Side-chain substitutions in a minibinder against ADP-ribose pyrophosphatase

The target, ADP-ribose pyrophosphatase, has the sequence: MINYKKPSITVDIIIFNEKNNDDIRITKNKEFVLIKRKNEPFKDHWAIPGGFVDYGELVENAALREAKEETGIDVKIKKLFGVYSDPKRDPRGHTITIVYIANGNFSKMKADSDALDAQIISFNDIEDINLAFDHKKILCDVFNGLK

The starting design is a minibinder of 94 residues: SMIELLRRAIEALEELKSEDAEERQRALDRLEEIAKGQSPEVRFWMEAFVGWVRALEEEYAEGDEEEREEAREKREHAVERMGVVLEIYLAEAQ

This is the structural model for those sequences.
């Protein structure tokens, strides 16, 4: 049997607080969740919550699962924002990520925060932090697309 | 020149396929040094790559045959991809 190389699929979930007004447009003060990476690649960099899609798993279900695992928040997906497939974006190998925008209750994250390494960040701050992968580009695109 | 450094980086990637761990470490050191002379964008990806491969080397340093083969497959996959990345930047620089 021939085993062909295939890209991996991941999801990344931009989580906004559901207790804010659901304004279509956002400002640079809008807050979302990032996690701090504990392992290489990009150890100690900040990243959008996310992870690999399991074999046989719907991508929407992967997004819900990874958001819960990494932040403690049960999210509701609002939209598929985009797909990011630059072959260089993941030093481990060829990875394609599907980016979702979701809402969740930030108070659930604060209850679990010491164990999960998640923090609330605003678009004001993304230029001053070290972001993993292509996540700075993703966050800039989200801001520009929703501002 | 940036072009010559990128060509040397591509050569160092081939050395990462070596069975000799000391040759691989010298290649990683060379890649890290070359990265410092690159634009912020190129440096970002090269340093992330070096960090990943060093972590693989450390994790599997005392591995059995199966573990060493898994590490080699991961390393060669990362090397192949970084080669594509560097060739793109080399083409843009010319």
């Amino acid at each position: 049997m021939i085993n062909y190389k295939k890209p991996s699929i991941t999801v990344d979930i931009i989580i906004f607080n559901e207790k804010n007004n659901d304004d279509i447009r956002i400002t640079k003060n809008k807050e979302f969740v990032l996690i701090k990476r504990k392992n290489e690649p990009f150890k100690d960099h900040w990243a959008i919550p996310g992870g690999f899609v399991d074999y046989g798993e719907l991508v929407e279900n992967a997004a819900l699962r990874e958001a819960k695992e990494e932040t403690g928040i049960d999210v509701k997906i609002k939209k598929l924002f985009g797909v990011y497939s630059d072959p260089k974006r993941d030093p481990r190998g060829h990875t394609i990520t599907i980016v979702y925008i979701a809402n969740g209750n930030f108070s659930k994250m604060k209850a679990d925060s010491d164990a999960l390494d998640a923090q609330i960040i605003s678009f004001n701050d993304i230029e001053d932090i070290n972001l993993a992968f292509d996540h700075k580009k993703i966050l800039c695109d989200v801001f520009n697309g929703l501002k | 020149s940036m072009i010559e450094l990128l060509r040397r980086a591509i050569e160092a990637l081939e050395e990462l396929k070596s069975e000799d761990a000391e040759e691989r470490q010298r290649a990683l050191d060379r890649l890290e040094e070359i990265a410092k002379g690159q634009s912020p964008e190129v440096r970002f990806w090269m340093e992330a790559f070096v960090g990943w491969v060093r972590a693989l080397e450390e994790e599997y340093a005392e591995g059995d045959e199966e573990e060493r083969e898994e590490a080699r497959e991961k390393r060669e996959h990362a090397v192949e991809r970084m080669g594509v990345v560097l060739e793109i930047y080399l083409a843009e620089a010319q």

The site is made largely of target loops. One presents Glu40, Pro41 and Phe42, another includes the stretch from Pro87 to Gly93, and Lys5 and Phe133 also take part. The binder meets this surface with helices 3 and 4. None of these binders has been made or assayed, so all structures and effects on binding are predictions. Each mutant is built on, and compared with, the best design so far, called the reference, which is initially the starting design.

The first mutant, Trp45Ile, replaces a helix 3 tryptophan that lies against the target's Phe42, Lys88, Arg89 and Phe133. It ranks about level with the reference and is not retained. Ile45 only grazes Lys88, and the binder's Arg81 loses its packing against Lys88 and its hydrogen bonds to the backbone of Asp90 and Pro91. The contacts do not explain why these losses cost so little.

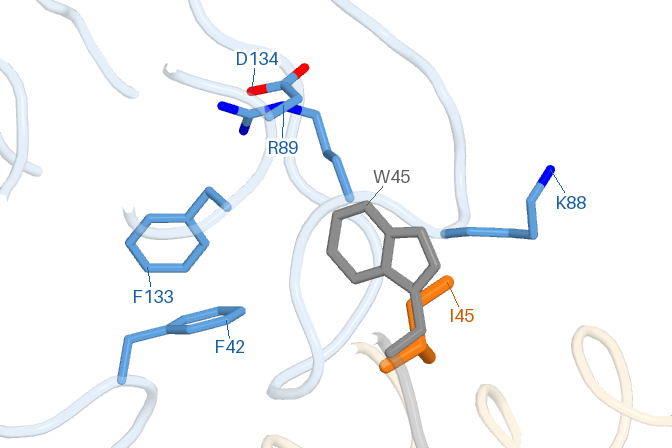
Trp45Ile, with the old side chain in gray, the new one in orange, and target residues including Phe42, Lys88, Arg89 and Phe133 in blue. The close-ups each come from a single predicted structure, whose polar contacts are dashed; the text follows the consensus of the predictions, so the two can differ.

Further along helix 3, Trp52Tyr alters the ring that rests on the target's Glu40, Pro41 and Arg92. This mutant ranks far lower, and it cannot be placed on the target with confidence. The indole of tryptophan reaches both main loops, and the smaller tyrosine ring may be unable to span them.

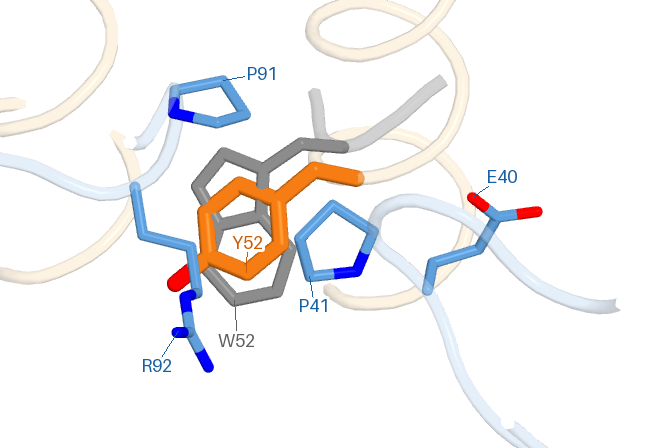
Trp52Tyr beside target residues Glu40, Pro41, Pro91 and Arg92.

Ala48Ser adds a hydroxyl to a helix 3 methyl group that sits against the target's Phe42 and Pro91. The substitution is predicted to destabilize the complex severely, and no reliable bound structure emerges. A hydroxyl between these nonpolar rings would probably shed its water without finding a replacement hydrogen bond, and serine also favors a helix less than alanine does.

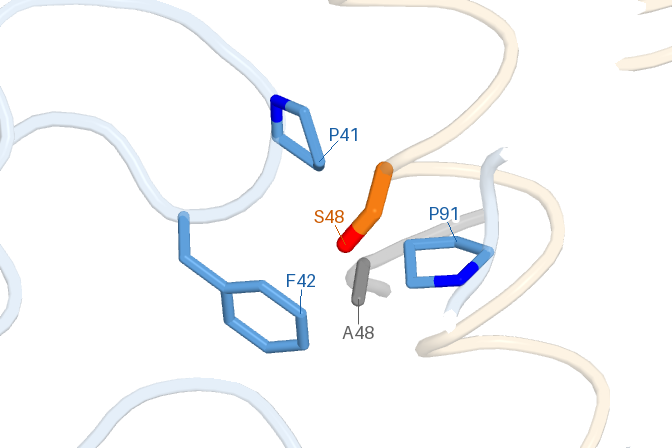
Ala48Ser with the target's Pro41, Phe42 and Pro91.

On helix 4, His77Phe exchanges a polar ring lying against target Gly93 for a nonpolar one. The two designs are about equal by the score, so histidine stays. Phe77 meets the same glycine, which suggests that this contact makes no particular use of the histidine nitrogens.

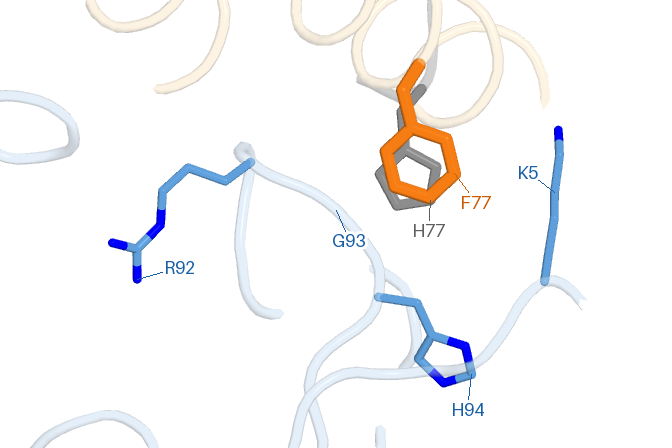
His77Phe near target residues Lys5, Arg92, Gly93 and His94.

Ala55Ile+His77Tyr changes both helices, at an alanine touching target Glu40 and at the histidine beside Gly93. The pair is far inferior by the score, and its position on the target is uncertain. A branched, nonpolar isoleucine may suit the charged glutamate poorly, or the tyrosine hydroxyl may lack room, but the effects cannot be separated.

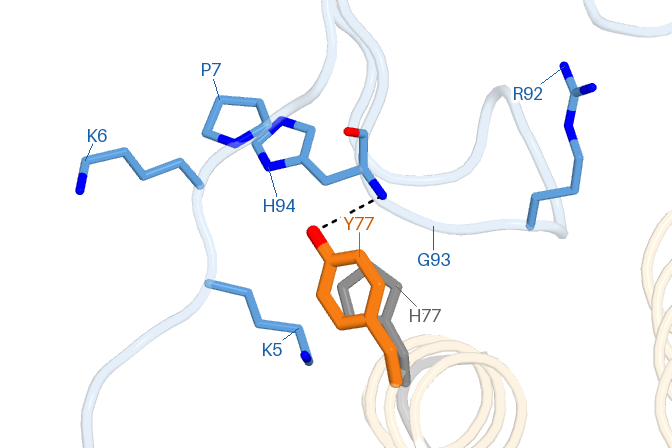
His77Tyr with target residues including Lys5, Arg92, Gly93 and His94.

Ala55Gln replaces that same alanine next to target Glu40 with a longer, polar side chain. The mutant ranks far higher and becomes the reference. Gln55 still packs against Glu40 and now forms a hydrogen bond to its backbone, although the binder's Arg81 loses its bond to the backbone of Pro91. The likely advantage is a flexible amide that can reach a loop's exposed backbone, which neither an alanine nor an isoleucine side chain can bond to.

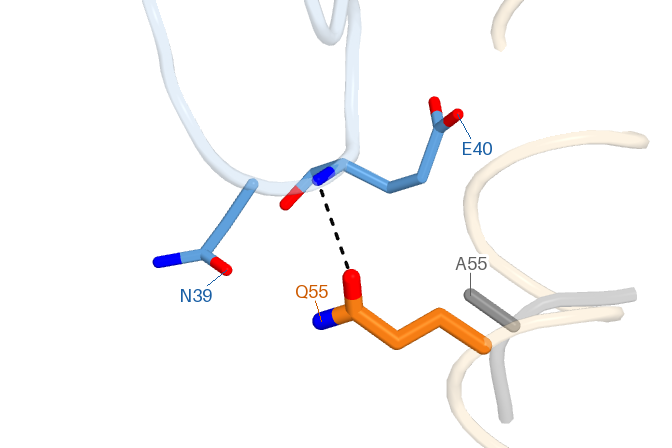
Ala55Gln beside the target's Asn39 and Glu40.

Glu80Ile removes a helix 4 glutamate that lies along target Lys5 and forms a salt bridge with it. The change is predicted to destabilize the complex. Ile80 makes no lasting contact with the target, so the glutamate's value probably lies in its charge, for which a hydrocarbon offers no substitute.

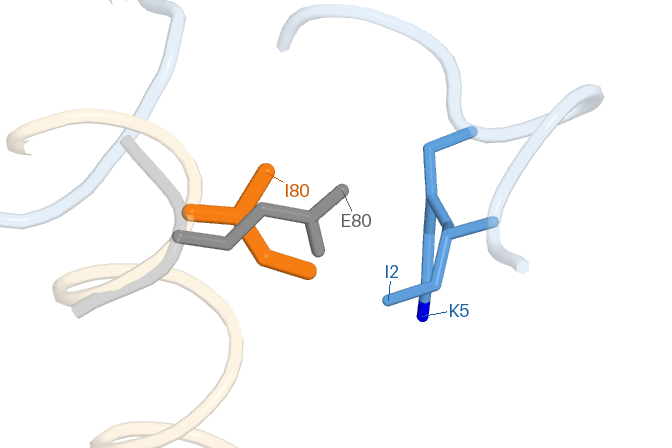
Glu80Ile with target residues Ile2 and Lys5.

Phe44Asp+Phe49Val replaces two aromatic residues of helix 3, of which Phe44 rests on target Phe42 and Phe49 only brushes Pro91. This mutant ranks far below the reference. Asp44 has no steady partner, while Val49 packs against Pro91. The binder's Trp45 gains a hydrogen bond to the backbone of Lys88 but leaves Phe42, Arg89 and Phe133. Putting a charge in place of an aromatic contact is a plausible cause, though the valine may contribute.

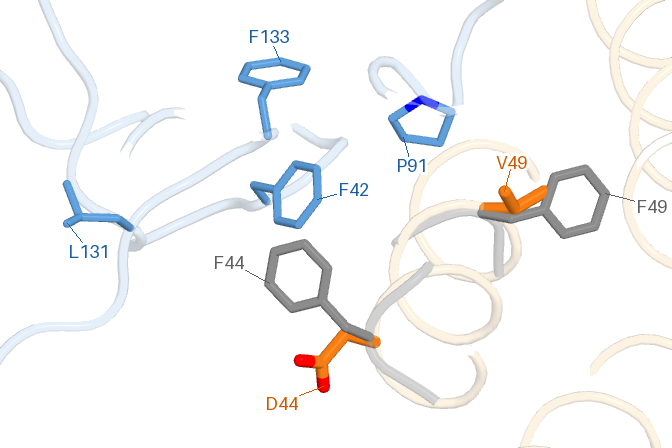
Phe44Asp+Phe49Val with the target's Phe42, Pro91, Leu131 and Phe133.

Trp45Ile+Arg81Tyr combines the isoleucine at position 45 with a substitution on helix 4. In the reference, Trp45 touches the target's Phe42, Lys88, Arg89 and Phe133, while Arg81 bonds to the backbone of Pro87 and lies against Gly93. The pair is predicted to stabilize the complex greatly, and both substitutions join Gln55 in the new reference.

Ile45 now sits on Pro91. Tyr81 preserves the hydrogen bond to the Pro87 backbone and packs against Pro87, Gly93 and His94. Elsewhere, the binder's Ala78, Met82 and Ile88 gain contacts with the target's Arg92, Pro91 and Pro87, respectively, as though helix 4 fits more closely along the loop. Trp45Ile alone makes little difference in the starting design, which points to the tyrosine or to cooperation between the two, but no mutant isolates Arg81Tyr.

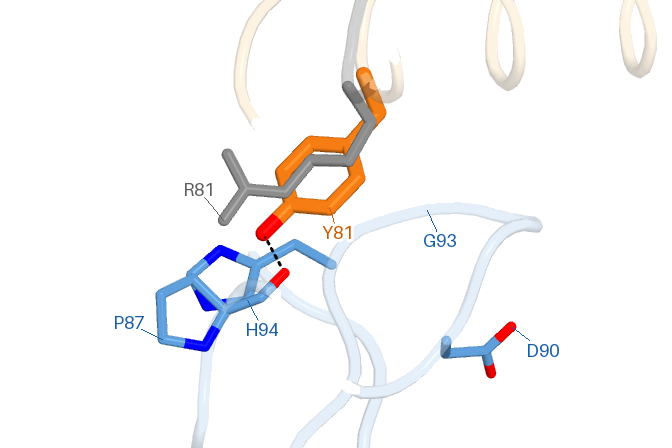
Arg81Tyr among target residues Pro87, Asp90, Gly93 and His94.

Gly51Asn+Ile88Leu alters a helix 3 glycine that scarcely reaches target Glu40 and a helix 4 isoleucine lying on Pro87 and Lys88. The ranking is essentially unchanged, and neither substitution is kept. Asn51 packs against Glu40, and Leu88 has the same partners as the isoleucine. Both positions appear to allow some variation, unless opposing effects cancel.

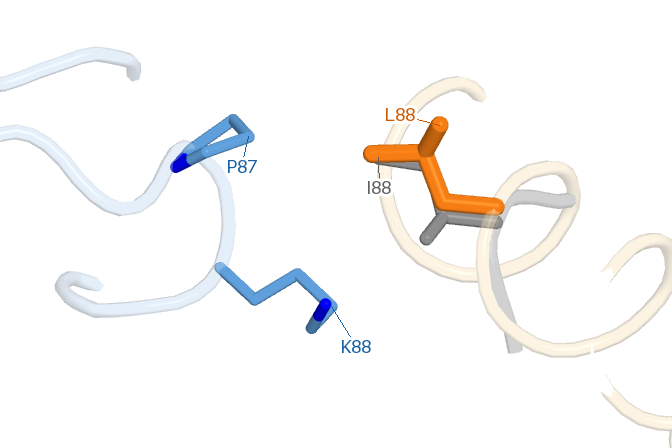
Ile88Leu beside the target's Pro87 and Lys88.

Phe44Trp enlarges the binder ring that meets target Phe42. By the score, the mutant is inferior to the reference. Trp44 nevertheless retains Phe42, reaches the target's His45 and Leu131, and forms a hydrogen bond to the backbone of Phe133. These contacts do not account for the decline, although fitting the bulkier ring might strain the surrounding interface.

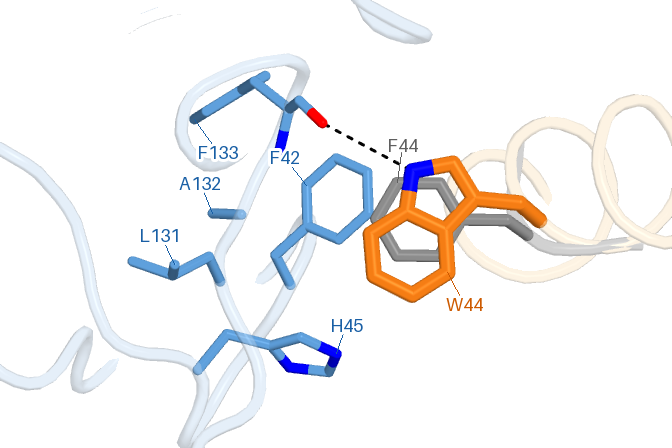
Phe44Trp with target residues Phe42, His45, Leu131, Ala132 and Phe133.

Phe44Tyr+Tyr89Phe adds a hydroxyl to the ring on target Phe42 and removes one from the helix 4 ring on target Lys88. The predicted stability of the complex hardly changes, and the reference stands. Each ring keeps its partner, and Tyr44 adds a hydrogen bond to the backbone of target Leu131. Ring packing seems to matter more here than the hydroxyls, perhaps because the new bond merely replaces one to water.

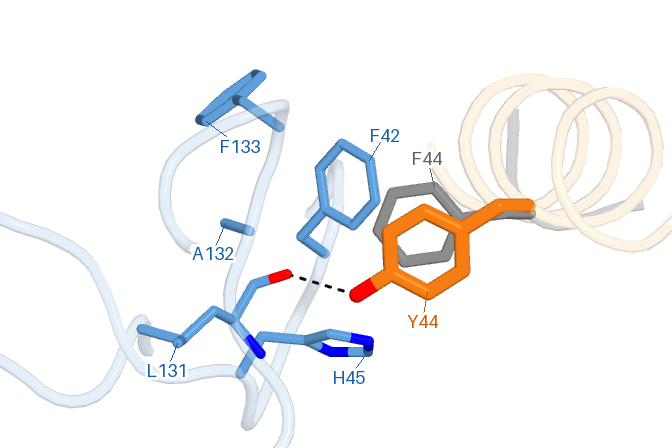
Phe44Tyr near target residues including Phe42, His45 and Leu131.

In Ala78Val+Glu80Asp, both on helix 4, the alanine against target Arg92 grows and the glutamate paired with target Lys5 shortens. The mutant ranks lower. Val78 still touches Arg92, but Asp80 has no persistent contact despite keeping the negative charge. Aspartate is probably too short for the salt bridge, a reading consistent with Glu80Ile, although a cost from the valine cannot be excluded.

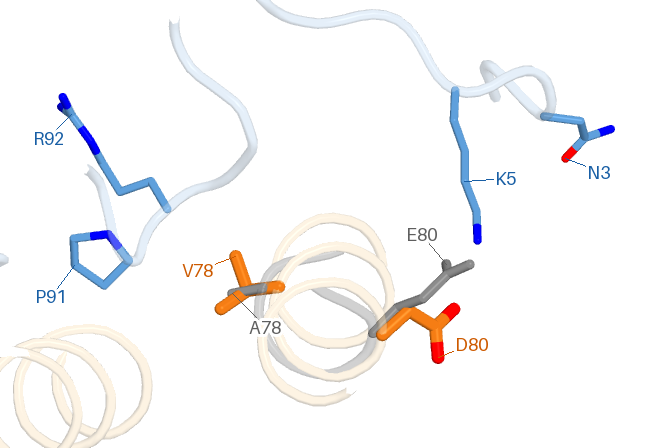
Ala78Val+Glu80Asp with the target's Asn3, Lys5, Pro91 and Arg92.

Ile45Val+Ile88Trp trims the side chain on target Pro91 and enlarges the one on Pro87 and Lys88. Together they are predicted to destabilize the complex substantially. Val45 loses Pro91 and only skims Lys88, while Trp88 keeps Lys88 but not Pro87. The binder's Ala78 also parts from Arg92, and its Glu92 loses a salt bridge to Lys88. The spread of these losses suggests a poorer seating on the loop, which either substitution could cause.

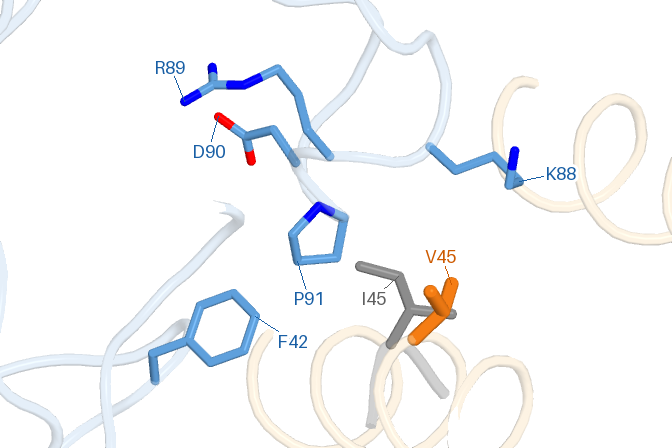
Ile45Val with target residues including Phe42, Lys88 and Pro91.

His77Gln replaces a histidine that, in the present reference, makes only glancing contact with the target's Arg92 and Gly93. The mutant is neither clearly superior nor inferior by the score and is not carried forward. Gln77 just reaches Arg92. As with phenylalanine earlier, the result suggests a peripheral position that contributes little.

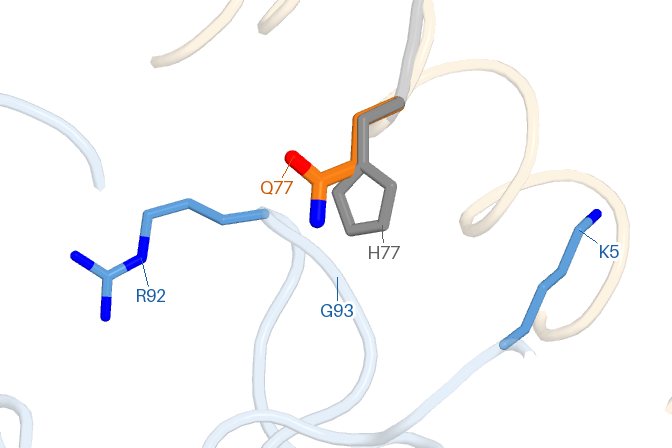
His77Gln near the target's Lys5, Arg92 and Gly93.

Phe44Gly removes the whole side chain that rests on target Phe42. The mutant ranks far lower, and no bound arrangement can be assigned with confidence. Loss of the aromatic contact is a likely reason, and the flexibility of glycine may also weaken helix 3.

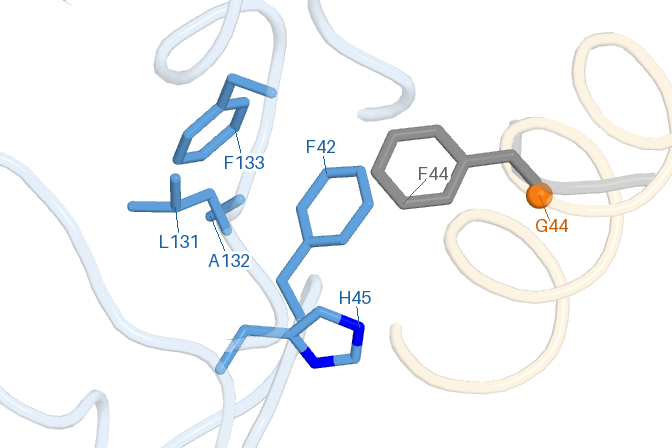
Phe44Gly laid onto the pose of the reference, with target residues Phe42, His45, Leu131, Ala132 and Phe133.

The best design of the series is Trp45Ile+Ala55Gln+Arg81Tyr, which ranks far higher than the starting design and has a confidently predicted interface. Its sequence is: SMIELLRRAIEALEELKSEDAEERQRALDRLEEIAKGQSPEVRFIMEAFVGWVRQLEEEYAEGDEEEREEAREKREHAVEYMGVVLEIYLAEAQ

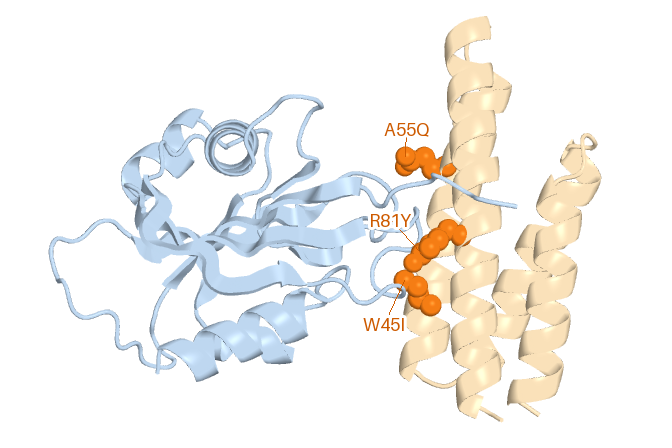
The whole final complex, with the target in pale blue, the binder in pale orange, and the side chains that differ from the start as orange spheres.

Against this target, the predictions favor a helix 3 whose nonpolar side chains are closely matched in size to the loops. Binder position 44 calls for phenylalanine, or possibly tyrosine, against target Phe42. Position 48 favors a small, nonpolar alanine between Phe42 and Pro91, and position 52 a tryptophan spanning Glu40, Pro41 and Arg92. Beyond this patch, glutamine at position 55 supplies a hydrogen bond to the Glu40 backbone.

On helix 4, the predictions favor tyrosine at position 81, in combination with isoleucine at 45 on helix 3, to fit the target loop from Pro87 to His94. Position 80 favors a glutamate that reaches target Lys5. The binder's Ala78, Met82, Val85, Ile88 and Tyr89 complete the modelled packing, and its Glu92 pairs with target Lys88, though their separate contributions are not established. Position 77 accepts histidine, phenylalanine or glutamine.

The predictions argue against glycine or tryptophan at binder position 44, serine at 48, tyrosine at 52 and loss of the salt bridge at 80. Aspartate at 44, isoleucine at 55, valine at 45 and tryptophan at 88 are also suspect, but only on the evidence of paired substitutions. Added contacts alone do not ensure a higher rank at this site, where the size and chemistry of each side chain appear to count for more.